Interviewer: What chemical problem does this site pose?

Designer: The target, a DUF1488 domain-containing protein from Methylobacteriaceae, offers a proline-rich loop beside strands bearing hydrophobic and acidic side chains. A binder must cover greasy surface without stranding polar groups. Every structure and effect we discuss comes from prediction, with no binding measured.

Interviewer: The target sequence is: MSETIQDDFARYTFTVYPPPVPGLPWLSVCIGPDGYVLDSEAFATQAEAMTVTQKAQEVLLASIVRKCRRPADALMH

Our first template, a nanobody numbered sequentially along its chain, is: QVQLQESGGGLVMTGGSLRLSCAVSGRTDNLLYVAWFRQAPGKEREFVSGMSVGNGKTYSADSVKDRFTISRDKTKNTVYLQMNSLKPEDTAVYYCAALALVRDVRTGEYVLYAYWGQGTQVTVSS

Folding the sequences together gives this model.
Amino acid sequence: MSETIQDDFARYTFTVYPPPVPGLPWLSVCIGPDGYVLDSEAFATQAEAMTVTQKAQEVLLASIVRKCRRPADALMH
Amino acid sequence: QVQLQESGGGLVMTGGSLRLSCAVSGRTDNLLYVAWFRQAPGKEREFVSGMSVGNGKTYSADSVKDRFTISRDKTKNTVYLQMNSLKPEDTAVYYCAALALVRDVRTGEYVLYAYWGQGTQVTVSS
Repeated sequence: MSETIQDDFARYTFTVYPPPVPGLPWLSVCIGPDGYVLDSEAFATQAEAMTVTQKAQEVLLASIVRKCRRPADALMH
Repeated sequence: QVQLQESGGGLVMTGGSLRLSCAVSGRTDNLLYVAWFRQAPGKEREFVSGMSVGNGKTYSADSVKDRFTISRDKTKNTVYLQMNSLKPEDTAVYYCAALALVRDVRTGEYVLYAYWGQGTQVTVSS
């Protein structure tokens, strides 16, 4: 993974938070480079929350990789 | 700090409708989830309906999912519960809840913290 891809990915924070009291959900939370929450999703179980969080990380990483693979050098001959 | 204040409860006949409101004040930029709970006399507090603030996805208990709808008006900082086809078993005190991401001063880590309103009584008569 290039340093540019690693740096971009590292600016995002993914965390699974346990419910503070019984009856409230587990939350999967993504915080973006600006410190604001980009997405949160509620789940009944920790396992569901962790699975979805891992998938979201994979999707983000793939998106960053695609962005880096459209170089301006493709316009040079 | 988040403060929650419920309103809109009252007495209604079986088959009727009510709309509960939850006014949210204080810091609202760290809210991640909003929900309604209810507690009938002698019973434990139970989940009714909730919403993820980030993507607007809603969740409801099976007993109410065809009849109750949670919604939010961000411009008014208000959460609603539309209750239709009310039954006597819906009689309870209804509480608004919000989950916020707060920093634990002891550890420096972020945790979810739950804020609760004072509740509003809903009574459904036959």

How do they meet?

Designer: The nanobody's CDR3 lies against the target's Tyr17 and proline-rich loop, CDR1 covers the target's Leu27, and CDR2 reaches its Glu41 and Ala42. Substitutions are always in the nanobody, and the residues they contact are the target's.

Interviewer: Were the binder to carry Y33L/Y59K, how would it fare?

Designer: Likely worse than the template. Tyr33 in CDR1 rests on Pro25, Leu27 and Ala42, and Tyr59 in CDR2 on Ala42. Losing both rings may weaken that patch, but the variant has no reliable pose to inspect.

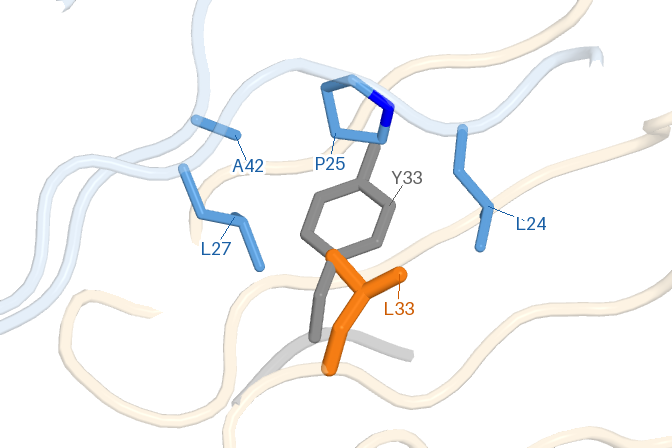
Y33L near the target's Pro25, Leu27 and Ala42, with the old side chain gray, the new one orange and target residues blue. In every panel, a dashed line is a polar contact in that particular model; the description keeps to bonds found in a majority of the models.

Interviewer: Does Y33A/Y59F/L99I outperform the template?

Designer: No, they are predicted to perform alike. Ala33 loses steady contact, while Phe59 covers Pro25 and Ala42. In CDR3, Ile99 keeps Pro20 and Leu24 but releases Pro25 and Leu27. The pose shifts, and new framework contacts with the loop may compensate.

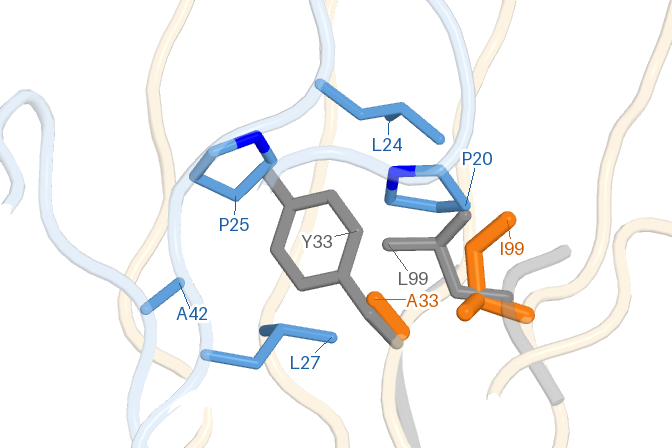
L99I and Y33A beside the target's Pro20, Leu24, Pro25 and Leu27.

Interviewer: Does L32V/Y33I/S52Q leave affinity intact?

Designer: Yes, in the model. In CDR1, Val32 gives up Val29, and Ile33 settles on Leu24 and Leu27. In CDR2, Gln52 hydrogen-bonds to Ser40 and Ala42, which serine only grazed, but the shifted pose loses binder Lys57's salt bridge to Glu41. The exchanges seem to cancel.

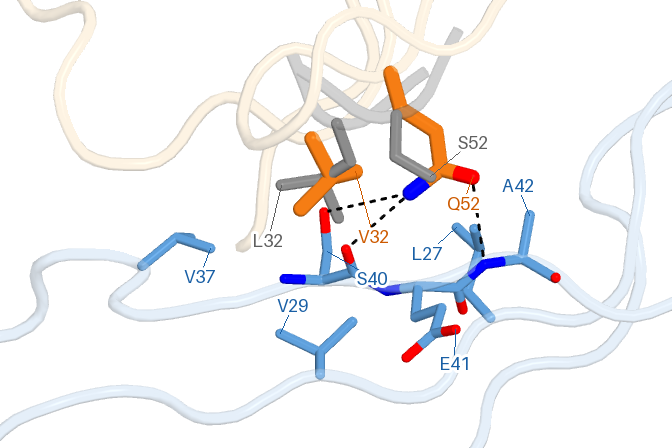
L32V and S52Q with the target's Leu27, Val29, Ser40 and Ala42.

Interviewer: How would Y33T/Y59H fare?

Designer: Likely worse. The placement is uncertain, though again both tyrosines around Ala42 give way to smaller residues, perhaps leaving nonpolar surface uncovered.

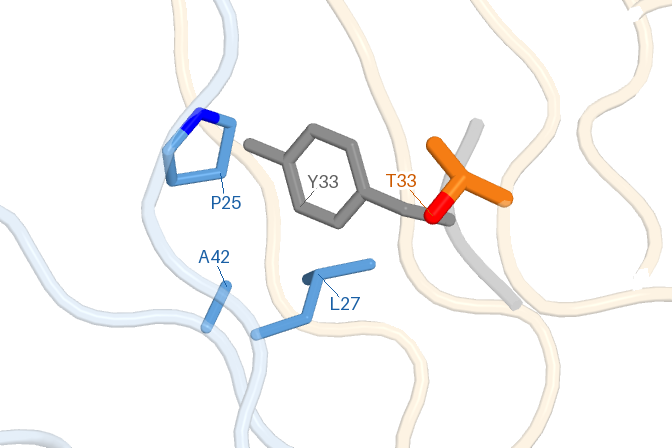
Y33T facing the target's Pro25, Leu27 and Ala42.

Interviewer: Does L99M/Y110D/L112F beat the template?

Designer: No, it is predicted to underperform, and no dependable pose emerges. These CDR3 positions together cover Tyr17, Pro20 and Leu27. Aspartate may suit that surface poorly, but I cannot separate its effect from the others.

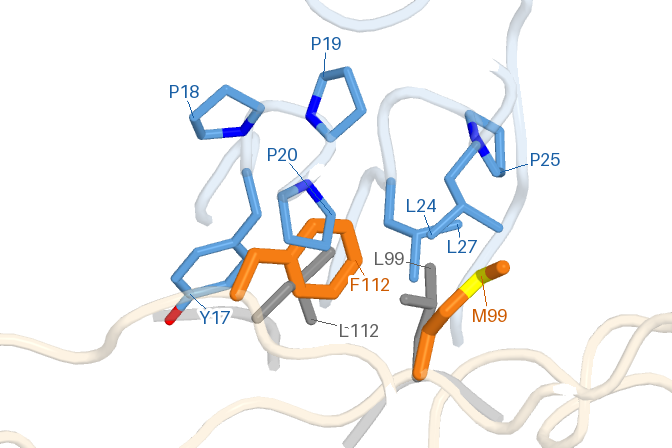
L112F and L99M, laid onto the template's pose, near the target's Tyr17, Pro20 and Leu27.

Interviewer: Does affinity survive Y33I/K57H?

Designer: Yes, predicted affinity is about the same. Ile33 retains only Pro25, and His57 in CDR2 merely brushes Glu41. Binder Tyr110 gains a backbone hydrogen bond to Tyr17. The salt bridge appears dispensable.

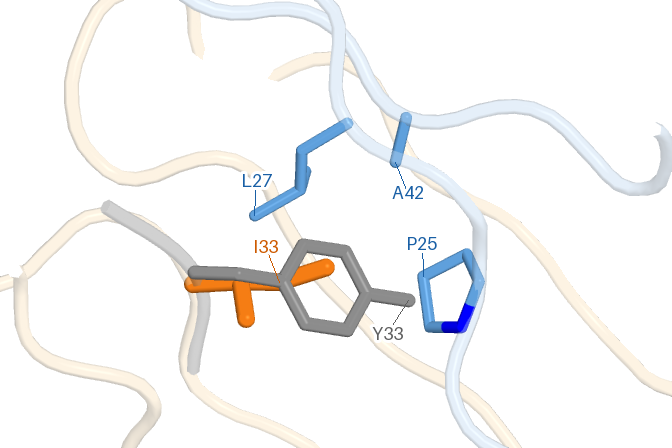
Y33I beside the target's Pro25, Leu27 and Ala42.

Interviewer: What would happen with Y33F/L99R/L101Y?

Designer: Binding is predicted to be much weaker, with no trustworthy pose. Leu99 sits among prolines and leucines, where arginine's charge would plausibly be costly. However, position 33 also loses its hydroxyl, and CDR3's Leu101, against Tyr17, becomes bulkier.

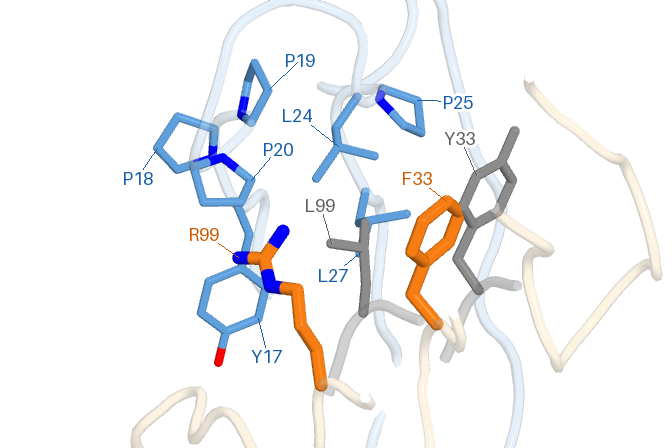
L99R and Y33F near the target's Pro20, Leu24, Pro25 and Leu27.

Interviewer: Does S52T/K57F/L101G do better than the template?

Designer: No, it is predicted to do far worse, and its position is unresolved. Ser52 contributed little contact, and Lys57's salt bridge has been lost harmlessly before. That casts suspicion on glycine removing the side chain against Tyr17, although phenylalanine beside Glu41 could also hurt.

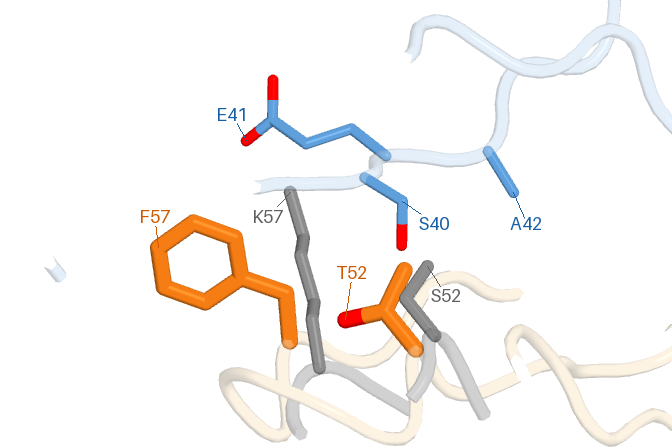
S52T and K57F by the target's Ser40, Glu41 and Ala42.

Interviewer: Is affinity preserved with Y33F/L101F?

Designer: No, predicted affinity drops sharply, and the model cannot place the binder convincingly. Both changes look conservative, but position 101 may lack room for a ring beside Tyr17, or Tyr33's hydroxyl may matter while its ring remains.

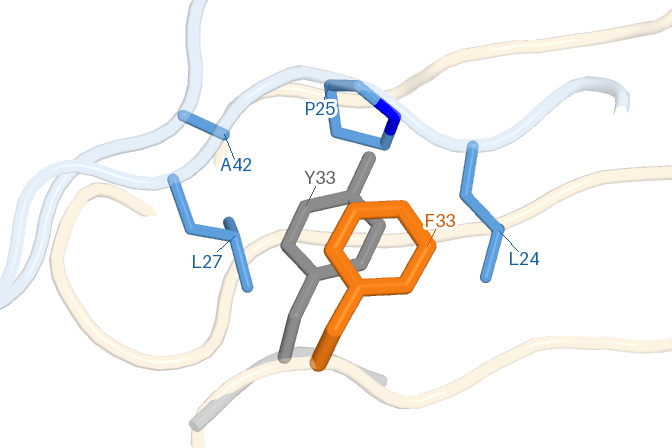
Y33F against the target's Leu24, Pro25, Leu27 and Ala42.

Interviewer: Were the binder to carry S52D/L112Q/A114L, how would it compare?

Designer: Likely far better, so this becomes the template. Asp52 hydrogen-bonds to Ala42's backbone. Gln112 gives up Pro20 and Leu27 but stays against Tyr17 and bonds to Pro18's backbone. In CDR3, Leu114 reaches Val21 and Leu24, where alanine touched only Pro20. Satisfying exposed backbone while covering more hydrophobic loop probably explains the gain, though no substitution is isolated.

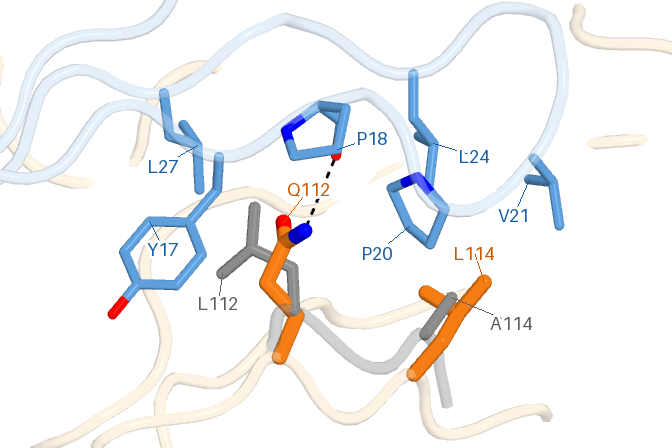
L112Q and A114L along the target's Tyr17, Pro18, Pro20, Val21 and Leu24.

Interviewer: Does Y33F/L101Q outperform this new template?

Designer: No, it falls far behind in the prediction, without a credible pose. Leu101 now contacts Tyr17 and Val29, an awkward setting for an amide. Still, Y33F has always come with a change at 101, so either could be responsible.

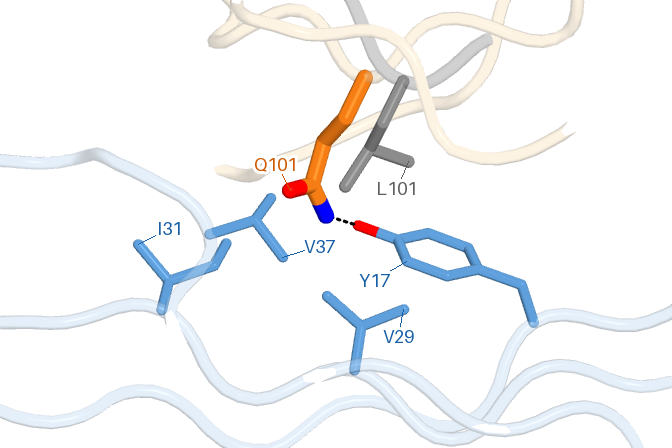
L101Q near the target's Tyr17, Val29, Ile31 and Val37.

Interviewer: Does L32N/Y33L/Y59Q leave affinity intact?

Designer: No, modelled affinity drops. Asn32 keeps Leu27 and hydrogen-bonds to Ser40, but Leu33 loses Ala42, and Gln59 trades tyrosine's bond to the Ala42 backbone for contact with Ala44. Even a restored salt bridge to Glu41 apparently cannot compensate.

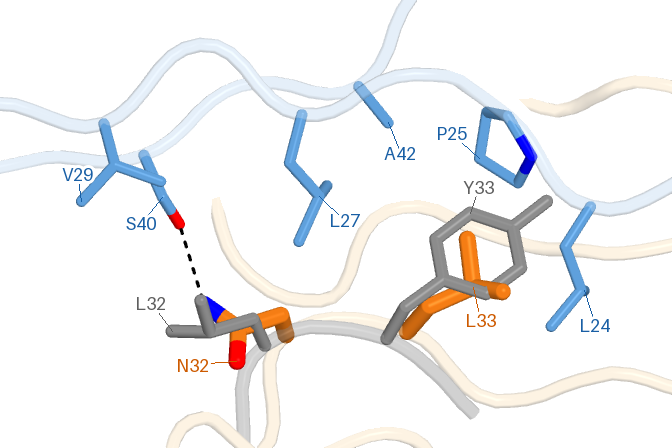
Y33L and L32N with the target's Leu24, Pro25, Leu27, Ser40 and Ala42.

Interviewer: How would the binder fare with L32S/L99T?

Designer: Likely far worse. Both leucines pressed against the target's Leu27. Ser32 now only skims it, and Thr99 hardly reaches Pro20 and Leu24. Small polar side chains probably leave this hydrophobic center underfilled.

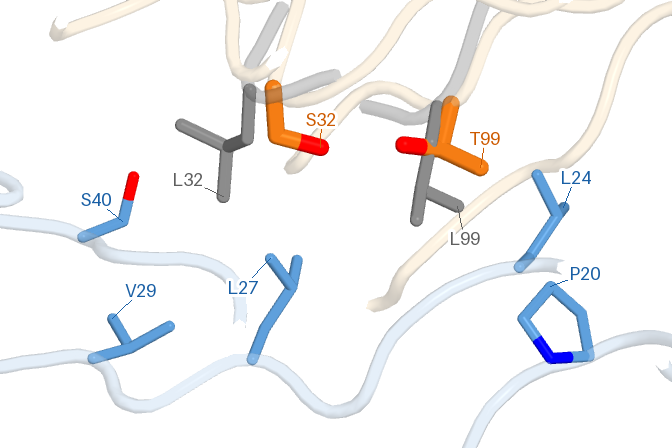
L32S and L99T around the target's Pro20, Leu24 and Leu27.

Interviewer: Does L32V/Y33H/Y110K surpass the template?

Designer: No, it is predicted to be much weaker. Val32 loses Ser40, His33 keeps only Pro25, and binder Leu99 leaves Leu27. Lys110 preserves tyrosine's contacts with Tyr17, Ile31 and Gly35, so thinner packing elsewhere may be the cause, although the added charge could contribute.

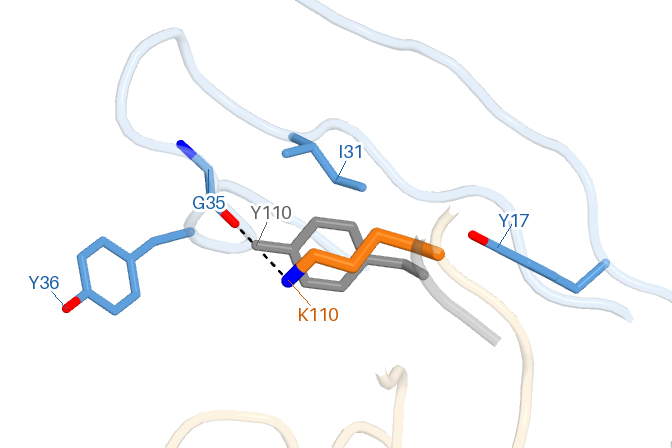
Y110K beside the target's Tyr17, Ile31 and Gly35.

Interviewer: Does affinity hold with A35M/Y59I/L114M?

Designer: No, computed affinity falls steeply. Met35 in CDR1 meets Leu24 more fully than alanine did, but Met114 loses steady contact with the loop. Ile59 moves to Pro25 and cannot hydrogen-bond to Ala42. Two of the template's footholds go together.

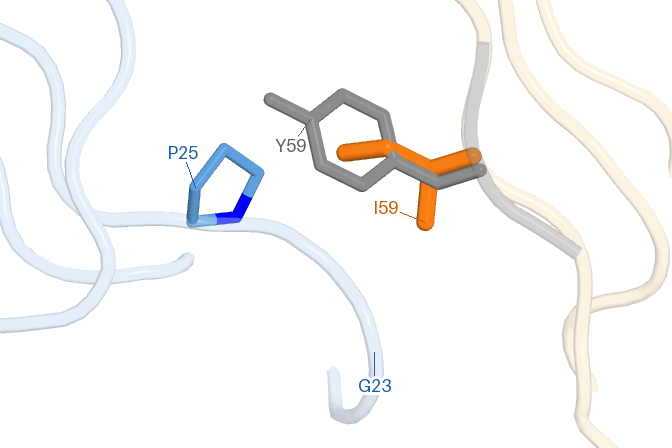
Y59I near the target's Gly23 and Pro25, with the old binder laid onto the new pose.

Interviewer: How would Y33H/N55M compare?

Designer: Likely far worse. Met55 in CDR2 grazes Glu41, just as asparagine did. His33 keeps Leu24 and Pro25 but loses Ala42, and binder Asp52 and Tyr59 both lose their bonds to that backbone. Histidine may unsettle this corner, despite new CDR1 contacts with the target's Gly35, Tyr36 and Val37.

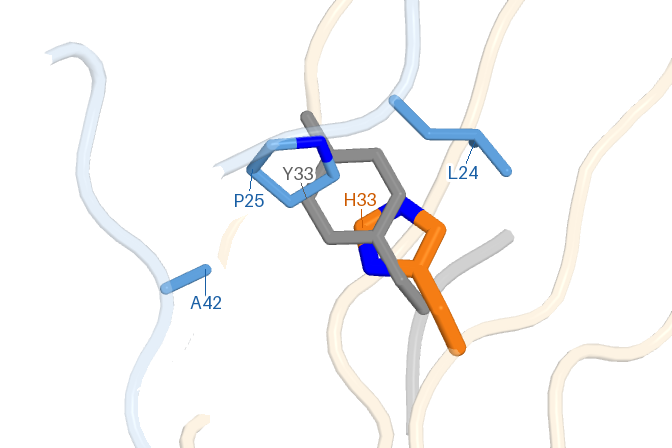
Y33H facing the target's Leu24, Pro25 and Ala42.

Interviewer: Does G54F/L101V outperform the template?

Designer: Yes, it is predicted to, and it becomes the template. Gly54 in CDR2 had no lasting contact, whereas Phe54 lies along Val37, Leu38, Asp39 and Ser40. Val101 moves from Tyr17 and Val29 to Ile31 and Val37. Broader nonpolar coverage may outweigh the hydrogen bonds lost by binder Tyr59 and Tyr110, though the two substitutions' effects cannot be separated.

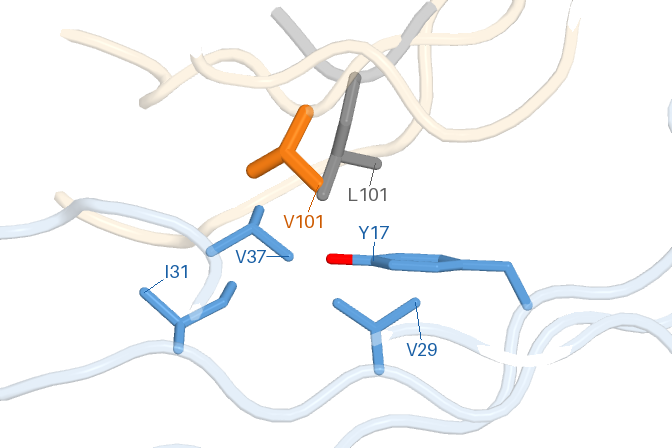
L101V among the target's Tyr17, Val29, Ile31 and Val37.

Interviewer: Which design is best overall?

Designer: The one carrying S52D/G54F/L101V/L112Q/A114L, predicted to bind far better than the start, with a confidently modelled interface: QVQLQESGGGLVMTGGSLRLSCAVSGRTDNLLYVAWFRQAPGKEREFVSGMDVFNGKTYSADSVKDRFTISRDKTKNTVYLQMNSLKPEDTAVYYCAALAVVRDVRTGEYVQYLYWGQGTQVTVSS

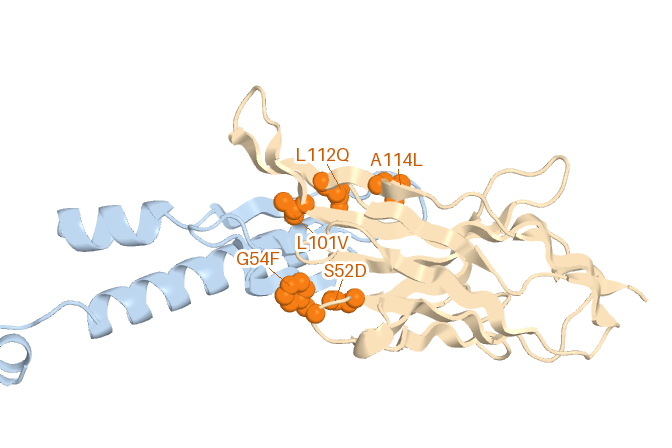
The final complex, with the target pale blue, the binder pale orange and side chains that differ from the start as orange spheres.

Interviewer: What does this target want from a binder?

Designer: The predictions favor aliphatic side chains at binder positions 32, 99, 101 and 114, covering the target's proline-rich loop, Leu27, Ile31 and Val37. They favor Phe54 along the target's edge from Val37 to Ser40, and Asp52 and Gln112 hydrogen-bonding to its backbone. Binder Tyr33, Tyr59 and Tyr110 are worth keeping, although position 33 tolerated alanine or isoleucine in some early variants.

They disfavor polar residues at 32 or 99, histidine at 33, and glycine, glutamine or rings at 101. Since substitutions always came in groups, these preferences remain inferences. Overall, the models favor close hydrophobic coverage edged with backbone hydrogen bonds, and show little need for a salt bridge to the target's Glu41.